Reading a nanobody interface with acetone carboxylase

A leucine in a loop, flanked by an arginine and a histidine, is the landmark of this site on acetone carboxylase from Actinomycetes. The sequence used may be just one domain of the enzyme. Nothing here is tested at the bench: all structures and effects on binding are a model's predictions.

The target: MTELICSAKGCRSAADWALRWNNPRLHTPDRRKTWLACDSHRQHLEHFLGARSFLRETIPVADLTADD

The starting nanobody: QVQLVETGGGLVQAGGSLRLSCAASGRSISDYIMAWFRQAPGTEREFVALISIYRRTVYADSVKGRFVISRDNDKNMAYLQMNSLKSEDTAIYYCGALDDDKDYEAEDPHEYAYWGQGTQVTVSS

Folding the sequences together gives this model.
């Protein structure tokens, strides 16, 4: 049972959210990368990805599949 | 843990061509974004081109249509074919390798952990 830890630099909190993203210049269109976010860092990480138009969806970590 | 060595630089007349090579050792480049940057005296290191692990390419506007980046993962090599060279292309050219988990900022030289020593390209008019 692997604990999902927030992706923000230096954060050790359990993640509640999965931010699914794609860099269209570097990735194939169907590729999804996943950053994990605790509640404290969710909006910061969403803003970073959104400012670059990389963010595709934010879902609860419970909804992650083997594709992540 | 990846070592990079550039070759192929030199003196060339404007309008000419050069092909730069980047030989990697220590680890396979198949897991790395490979890129070329360049630096003229008194300037910051400037992004030139990159090629992702999916072989998608990105070019700086100043070189688009003239330069072609490629990779050969079996030979652990990356290449930069430079055509229609101009005097403003004169610089030291550096090969860089970027961990794929930094693919959100691949044009930022500060995210690159591995660099070659550089190879001088001089374009005379």
């Amino acid at each position: 049972m692997t604990e999902l830890i927030c992706s923000a630099k230096g954060c050790r909190s359990a993640a509640d959210w999965a931010l699914r993203w794609n860099n269209p210049r570097l990735h194939t269109p169907d590729r999804r990368k996943t950053w994990l976010a605790c509640d404290s860092h969710r909006q910061h990480l969403e803003h970073f990805l959104g400012a670059r138009s990389f963010l595709r969806e934010t879902i609860p970590v419970a909804d992650l599949t083997a594709d992540d | 843990q990846v070592q990079l060595v550039e070759t192929g630089g030199g003196l060339v007349q404007a309008g000419g061509s050069l092909r730069l090579s980047c030989a990697a050792s220590g680890r396979s480049i198949s897991d790395y974004i490979m890129a070329w940057f360049r630096q003229a005296p008194g300037t910051e290191r400037e992004f030139v081109a990159l090629i992702s692990i999916y072989r998608r390419t990105v070019y700086a506007d100043s070189v688009k249509g003239r330069f072609v980046i490629s990779r050969d993962n079996d030979k652990n090599m990356a290449y930069l074919q430079m055509n229609s060279l101009k005097s403003e292309d004169t610089a030291i050219y550096y090969c860089g390798a970027l961990d794929d988990d930094k693919d959100y900022e691949a044009e930022d030289p500060h995210e690159y952990a591995y660099w070659g020593q550089g190879t001088q390209v001089t374009v005379s008019s």

Residues are numbered sequentially along each chain, not by an antibody scheme. Each candidate makes replacements in the binder and is compared with the reference, the best design so far.

1. What follows from changing glutamate 105 to tyrosine in CDR3, where the glutamate lies against the target's Phe48 and forms a salt bridge with its Arg52? The replacement is expected to reduce affinity sharply. The model cannot place the binder with confidence, so the new contacts are unknown. A bulky ring may be hard to fit beside Phe48.

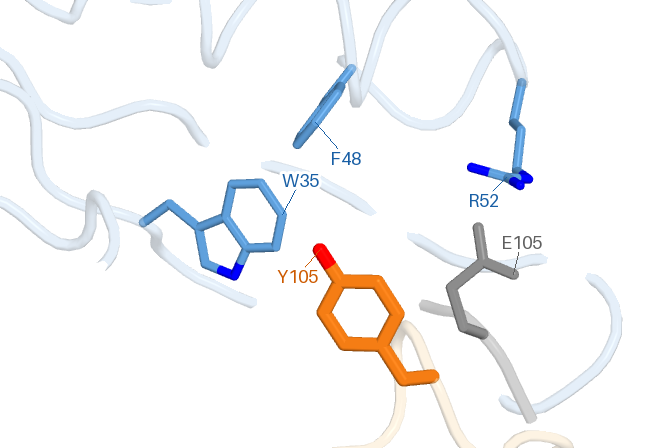
Glutamate 105 to tyrosine near the target's Trp35, Phe48 and Arg52, with the old side chain gray, the new one orange and target residues blue. The close-ups each come from a single predicted structure, whose polar contacts are dashed; the description keeps to bonds found in a majority of the models.

2. Asp103 in CDR3 hydrogen-bonds to the target's His27, makes a backbone hydrogen bond with Asn23 and pairs with Lys33. How does aspartate 103 to glutamate fare? It is computed to be highly unfavorable, and no reliable pose emerges. The charge is unchanged, so the extra methylene probably puts the carboxylate out of register with its partners.

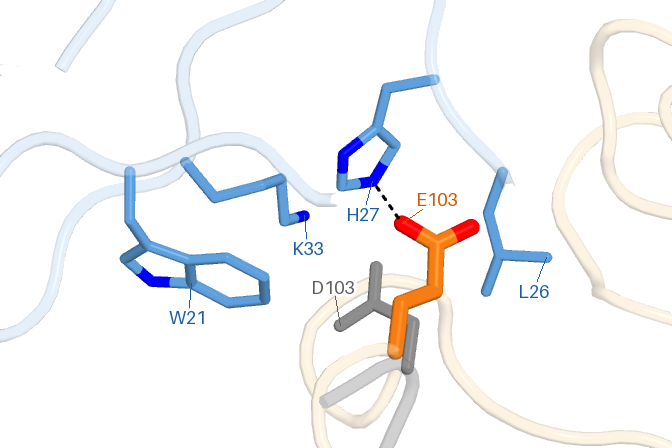
Aspartate 103 to glutamate, with the target's Trp21, Leu26, His27 and Lys33.

3. In CDR3, Tyr104 rests against the target's Trp21, Trp35 and Phe48, while Ala106 grazes its Leu26. What do tyrosine 104 to aspartate and alanine 106 to glycine do together? The pair is expected to reduce affinity greatly, and the binder's position becomes uncertain. A carboxylate is a poor match for an aromatic patch, and glycine may loosen the loop, but this candidate cannot separate the effects.

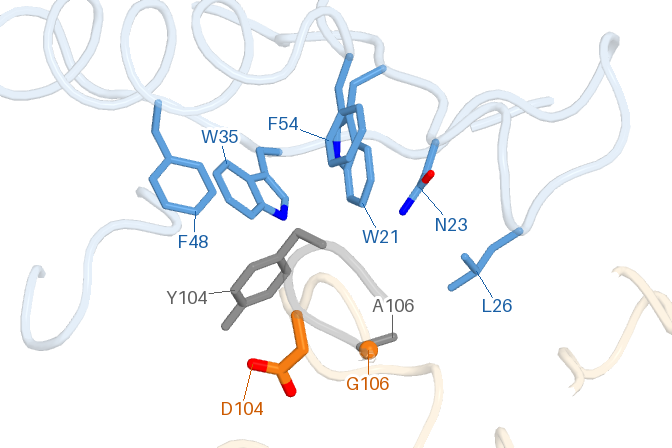
Tyrosine 104 to aspartate and alanine 106 to glycine, laid onto the earlier design's pose near the target's Trp21, Leu26, Trp35 and Phe48.

4. Tyr59 in CDR2 only brushes the target's Arg25. What is the effect of tyrosine 59 to arginine? Predicted affinity is about the same, and the reference stays. The arginine makes the same marginal contact, probably too distant for the like charges to matter.

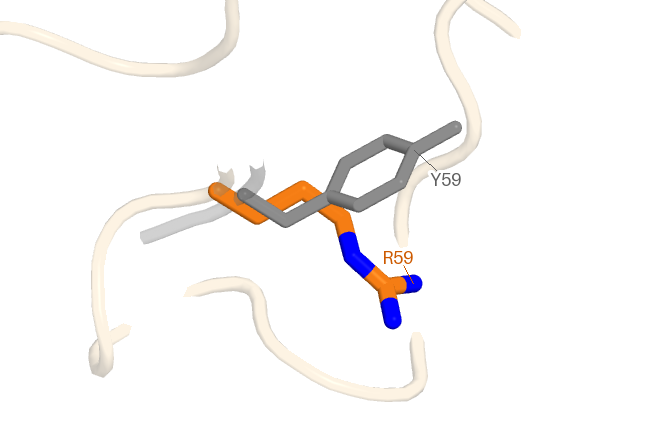
Tyrosine 59 to arginine, with no target residue close enough to draw.

5. Arg56 in CDR2 hydrogen-bonds to the backbone of the target's Pro24 and His27 and leans on Leu26 and His27. Where does arginine 56 to tryptophan lead? The change is computed to be unfavorable, with no dependable pose. A rigid indole probably cannot follow the target's loop as a flexible arginine does, and it has less to offer backbone carbonyls.

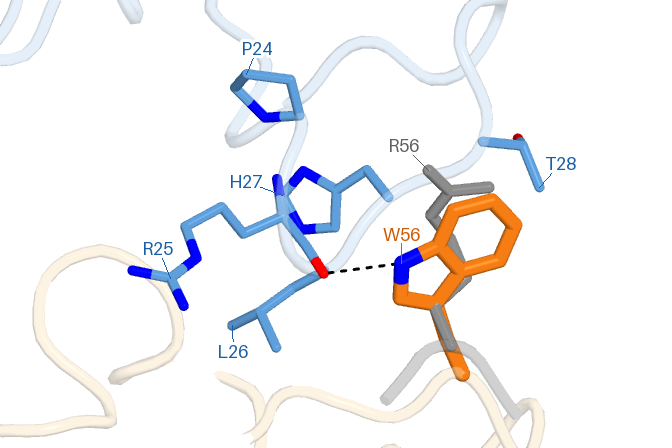
Arginine 56 to tryptophan beside the target's loop from Pro24 to Thr28.

6. What about tyrosine 54 to arginine in CDR2, where the tyrosine contacts the target's His27, Thr28 and Arg31 and hydrogen-bonds to the last? This is expected to enhance affinity, and the candidate becomes the reference. The new arginine lies against Arg31 despite their like charges. Elsewhere in the binder, Asp100 gains a salt bridge with Arg31, while Arg56 no longer leans on His27. The added bridge may outweigh the repulsion.

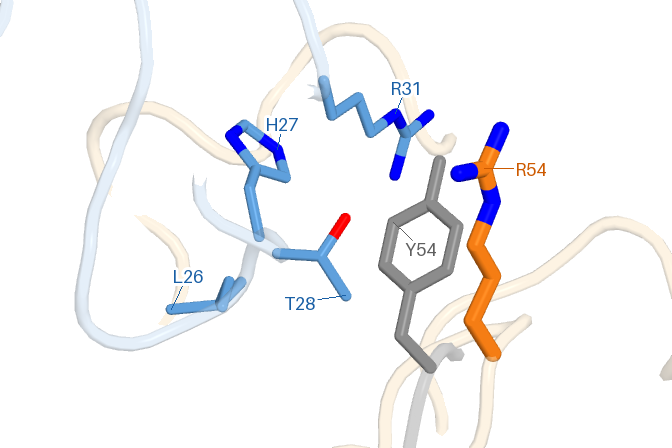
Tyrosine 54 to arginine, with the target's Leu26, His27, Thr28 and Arg31.

7. Val58 in CDR2 sits against the target's Arg25. How does the interface take valine 58 to aspartate? A large loss of affinity is predicted, and the model finds no convincing arrangement of the complex. An acid might seem a natural partner for arginine, but the valine probably covers the nonpolar stem of that side chain, where a charge would be costly to bury.

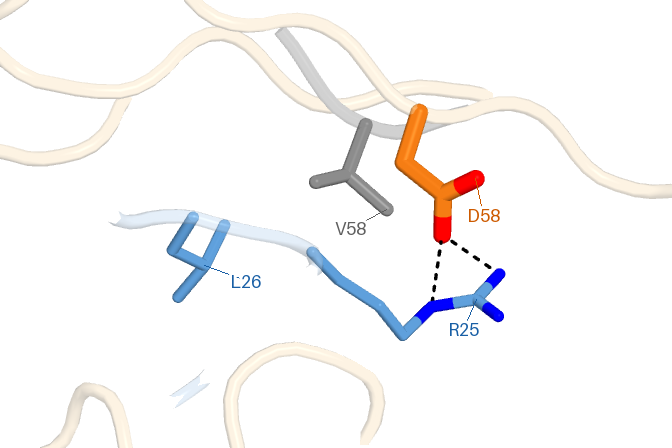
Valine 58 to aspartate beside the target's Arg25 and Leu26.

8. Ile53 in CDR2 has no persistent contact with the target. What comes of isoleucine 53 to threonine? The replacement is computed to be favorable and is carried forward. The threonine has no lasting contact either, but the binder's Tyr104 now also reaches the target's Phe54. Any benefit seems indirect, and the contacts do not reveal its cause.

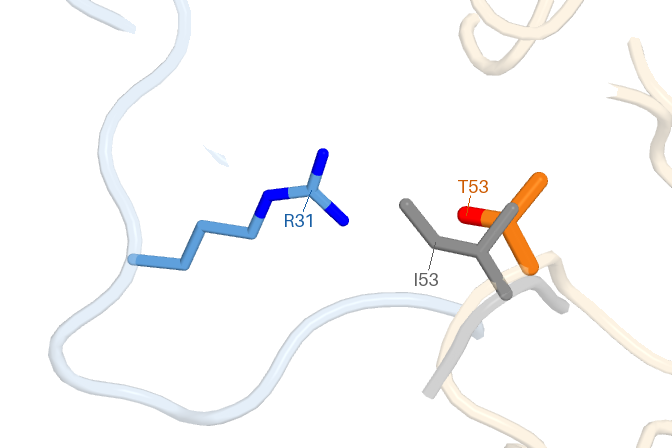
Isoleucine 53 to threonine, with the target's Arg31.

9. Tyr59 skims the target's Arg25, and Asp103 engages its Asn23, His27 and Lys33. What happens when tyrosine 59 to phenylalanine accompanies aspartate 103 to glutamate? The combination is computed to be strongly unfavorable and yields no trustworthy pose. Glutamate alone has a similar effect in candidate 2, so it is the likely cause. The phenylalanine's own effect is unknown.

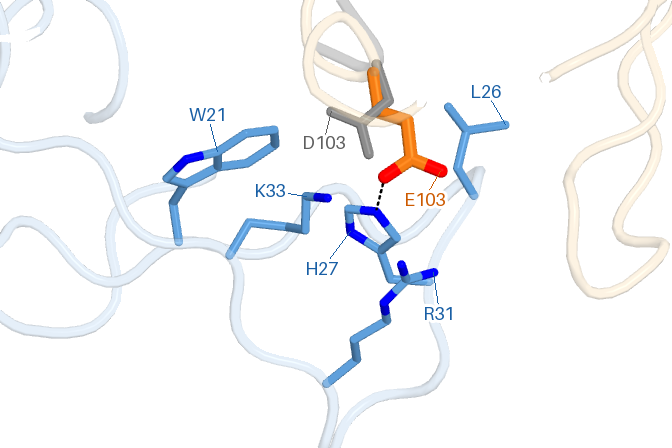
Aspartate 103 to glutamate, with the target's Trp21, His27, Arg31 and Lys33.

10. Tyr104 now nestles among the target's Trp21, Trp35, Phe48 and Phe54. How does tyrosine 104 to isoleucine compare? It is expected to reduce affinity severely, leaving the binder's placement in doubt. Isoleucine is hydrophobic but shorter and branched, which suggests that this patch needs the reach and flat face of a ring. That reading also fits candidate 3.

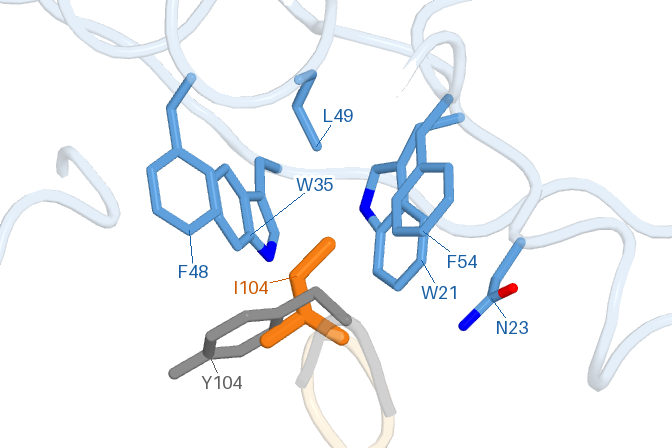
Tyrosine 104 to isoleucine among the target's Trp21, Trp35, Phe48 and Phe54.

11. What results from tyrosine 59 to glycine, at the position that just reaches the target's Arg25? The change is computed to be neutral and is not kept. The faint contact survives without a side chain, so the ring apparently contributes little.

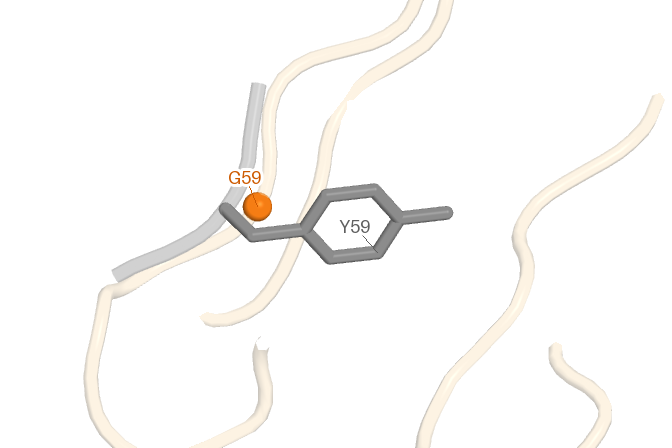
Tyrosine 59 to glycine, with no target residue near enough to show.

12. Given the polar links from Asp103 to the target's Asn23, His27 and Lys33, what does aspartate 103 to valine do? Affinity is expected to fall steeply, and the pose cannot be established. Valine's side chain can neither accept a hydrogen bond nor pair with lysine. Taken with the glutamate result, this suggests that both charge and length matter.

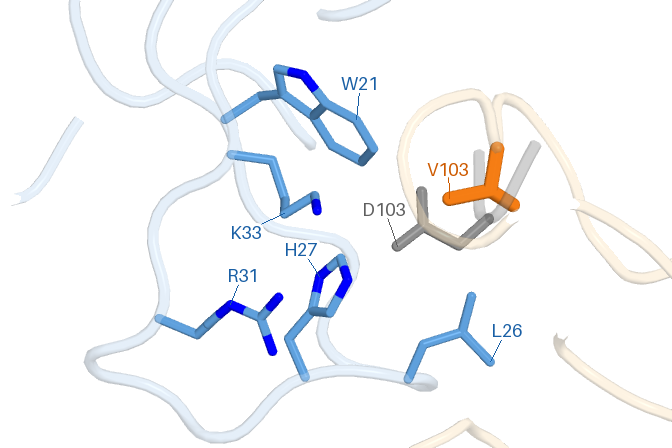
Aspartate 103 to valine, with the target's Trp21, His27, Arg31 and Lys33.

13. Glu111 in CDR3 makes no sustained contact with the target. How does glutamate 111 to asparagine turn out? Affinity is expected to stay much as it is, and the reference stands. The asparagine likewise has no steady partner. The binder's Tyr104 loses touch with the target's Phe54, so that contact alone seems to count for little.

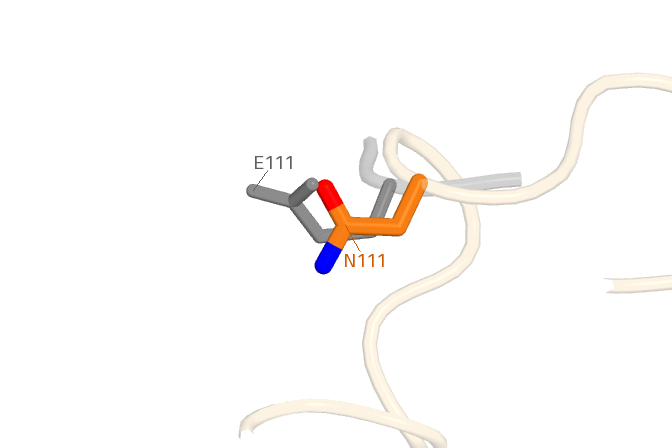
Glutamate 111 to asparagine, with no target residue within drawing range.

14. What is predicted for tyrosine 59 to valine, where the tyrosine lightly touches the target's Arg25? No appreciable change in affinity is computed, and the tyrosine stays. Valine keeps the same slight contact. With arginine and glycine also neutral, this position appears to lie at the fringe of the interface.

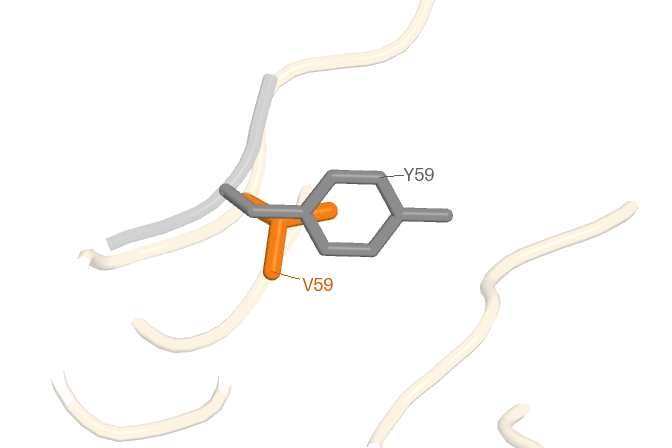
Tyrosine 59 to valine, with no target residue close enough to appear.

15. The binder's Ile33, in CDR1, grazes the target's Leu26. What follows from isoleucine 33 to phenylalanine? The replacement is computed to be very unfavorable. The ring does press against Leu26, and the binder's Tyr104 parts from the target's Phe54, although candidate 13 tolerates that loss. The contacts leave the size of the drop unexplained, but the larger side chain may crowd the neighboring loops.

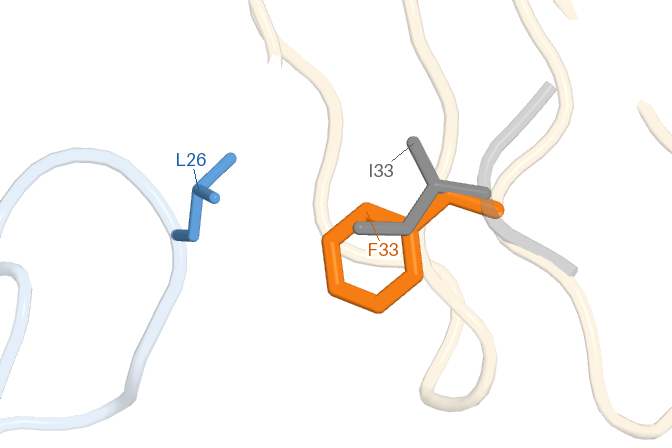
Isoleucine 33 to phenylalanine beside the target's Leu26.

16. Leu50 in CDR2 lies against the target's Leu26, and Glu105 in CDR3 retains its salt bridge with the target's Arg52. How do leucine 50 to valine and glutamate 105 to glycine fare together? They are expected to enhance affinity, and both enter the reference. Val50 only skims Leu26 and Gly105 has no regular contact, while the binder's Ser52 settles against Leu26. Smaller side chains may let the loops seat more closely, though neither replacement can be credited alone. The bridge to Arg52 appears dispensable, which points to bulk as the trouble in candidate 1.

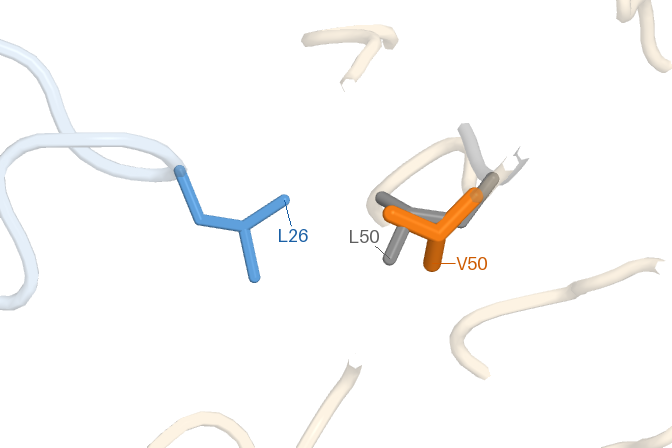
Leucine 50 to valine beside the target's Leu26.

17. Asp101 in CDR3 makes only glancing contact with the target's Lys33. What does aspartate 101 to asparagine bring? The replacement is computed to be about neutral and is not adopted. Asparagine keeps the glancing contact. The charge here is probably spare because the binder's Asp100 and Asp103 already pair with that lysine.

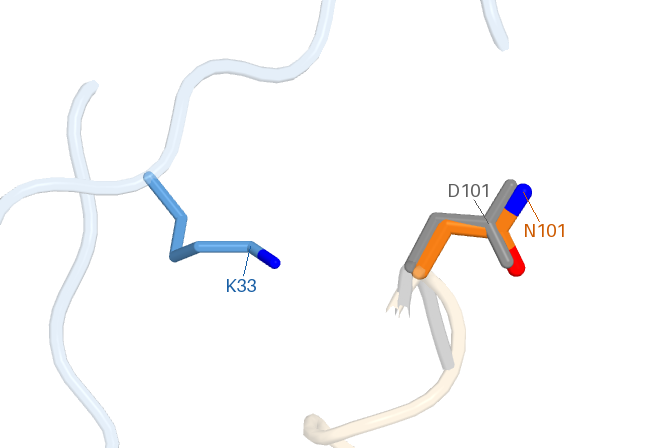
Aspartate 101 to asparagine near the target's Lys33.

The best design overall is candidate 16, which carries leucine 50 to valine, isoleucine 53 to threonine, tyrosine 54 to arginine and glutamate 105 to glycine. Its predicted affinity is far better than that of the starting nanobody, and its interface is modelled with confidence.

The final sequence: QVQLVETGGGLVQAGGSLRLSCAASGRSISDYIMAWFRQAPGTEREFVAVISTRRRTVYADSVKGRFVISRDNDKNMAYLQMNSLKSEDTAIYYCGALDDDKDYGAEDPHEYAYWGQGTQVTVSS

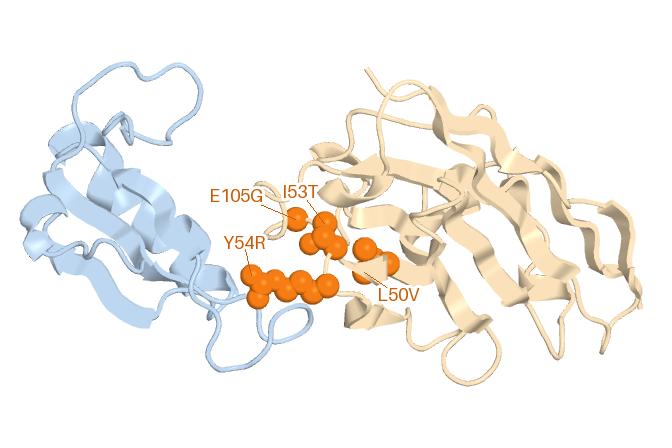
The whole final complex, with the target pale blue, the binder pale orange and the side chains that differ from the start as orange spheres.

For this target, the predictions favor a CDR3 that combines an aromatic ring with well-placed acids. Tyrosine suits binder position 104, against the target's Trp21, Trp35, Phe48 and Phe54. Position 103 calls for aspartate specifically, to engage Asn23, His27 and Lys33. The binder's Asp100 pairs with the target's Arg31 and Lys33, and its Glu107 with Arg25, though neither acid is varied here.

In CDR2, the predictions favor a close fit around the target's Leu26, supplied by the binder's Ser52, a flexible Arg56 and a small nonpolar Val58. Arginine is preferred to tyrosine at binder position 54, threonine to isoleucine at 53, and valine at 50 is favored together with glycine at 105. Positions 59, 101 and 111 tolerate the single replacements tried. The models argue against bulky rings at binder positions 33, 56 and 105, an acid at 58, a longer or nonpolar side chain at 103, and loss of the ring at 104.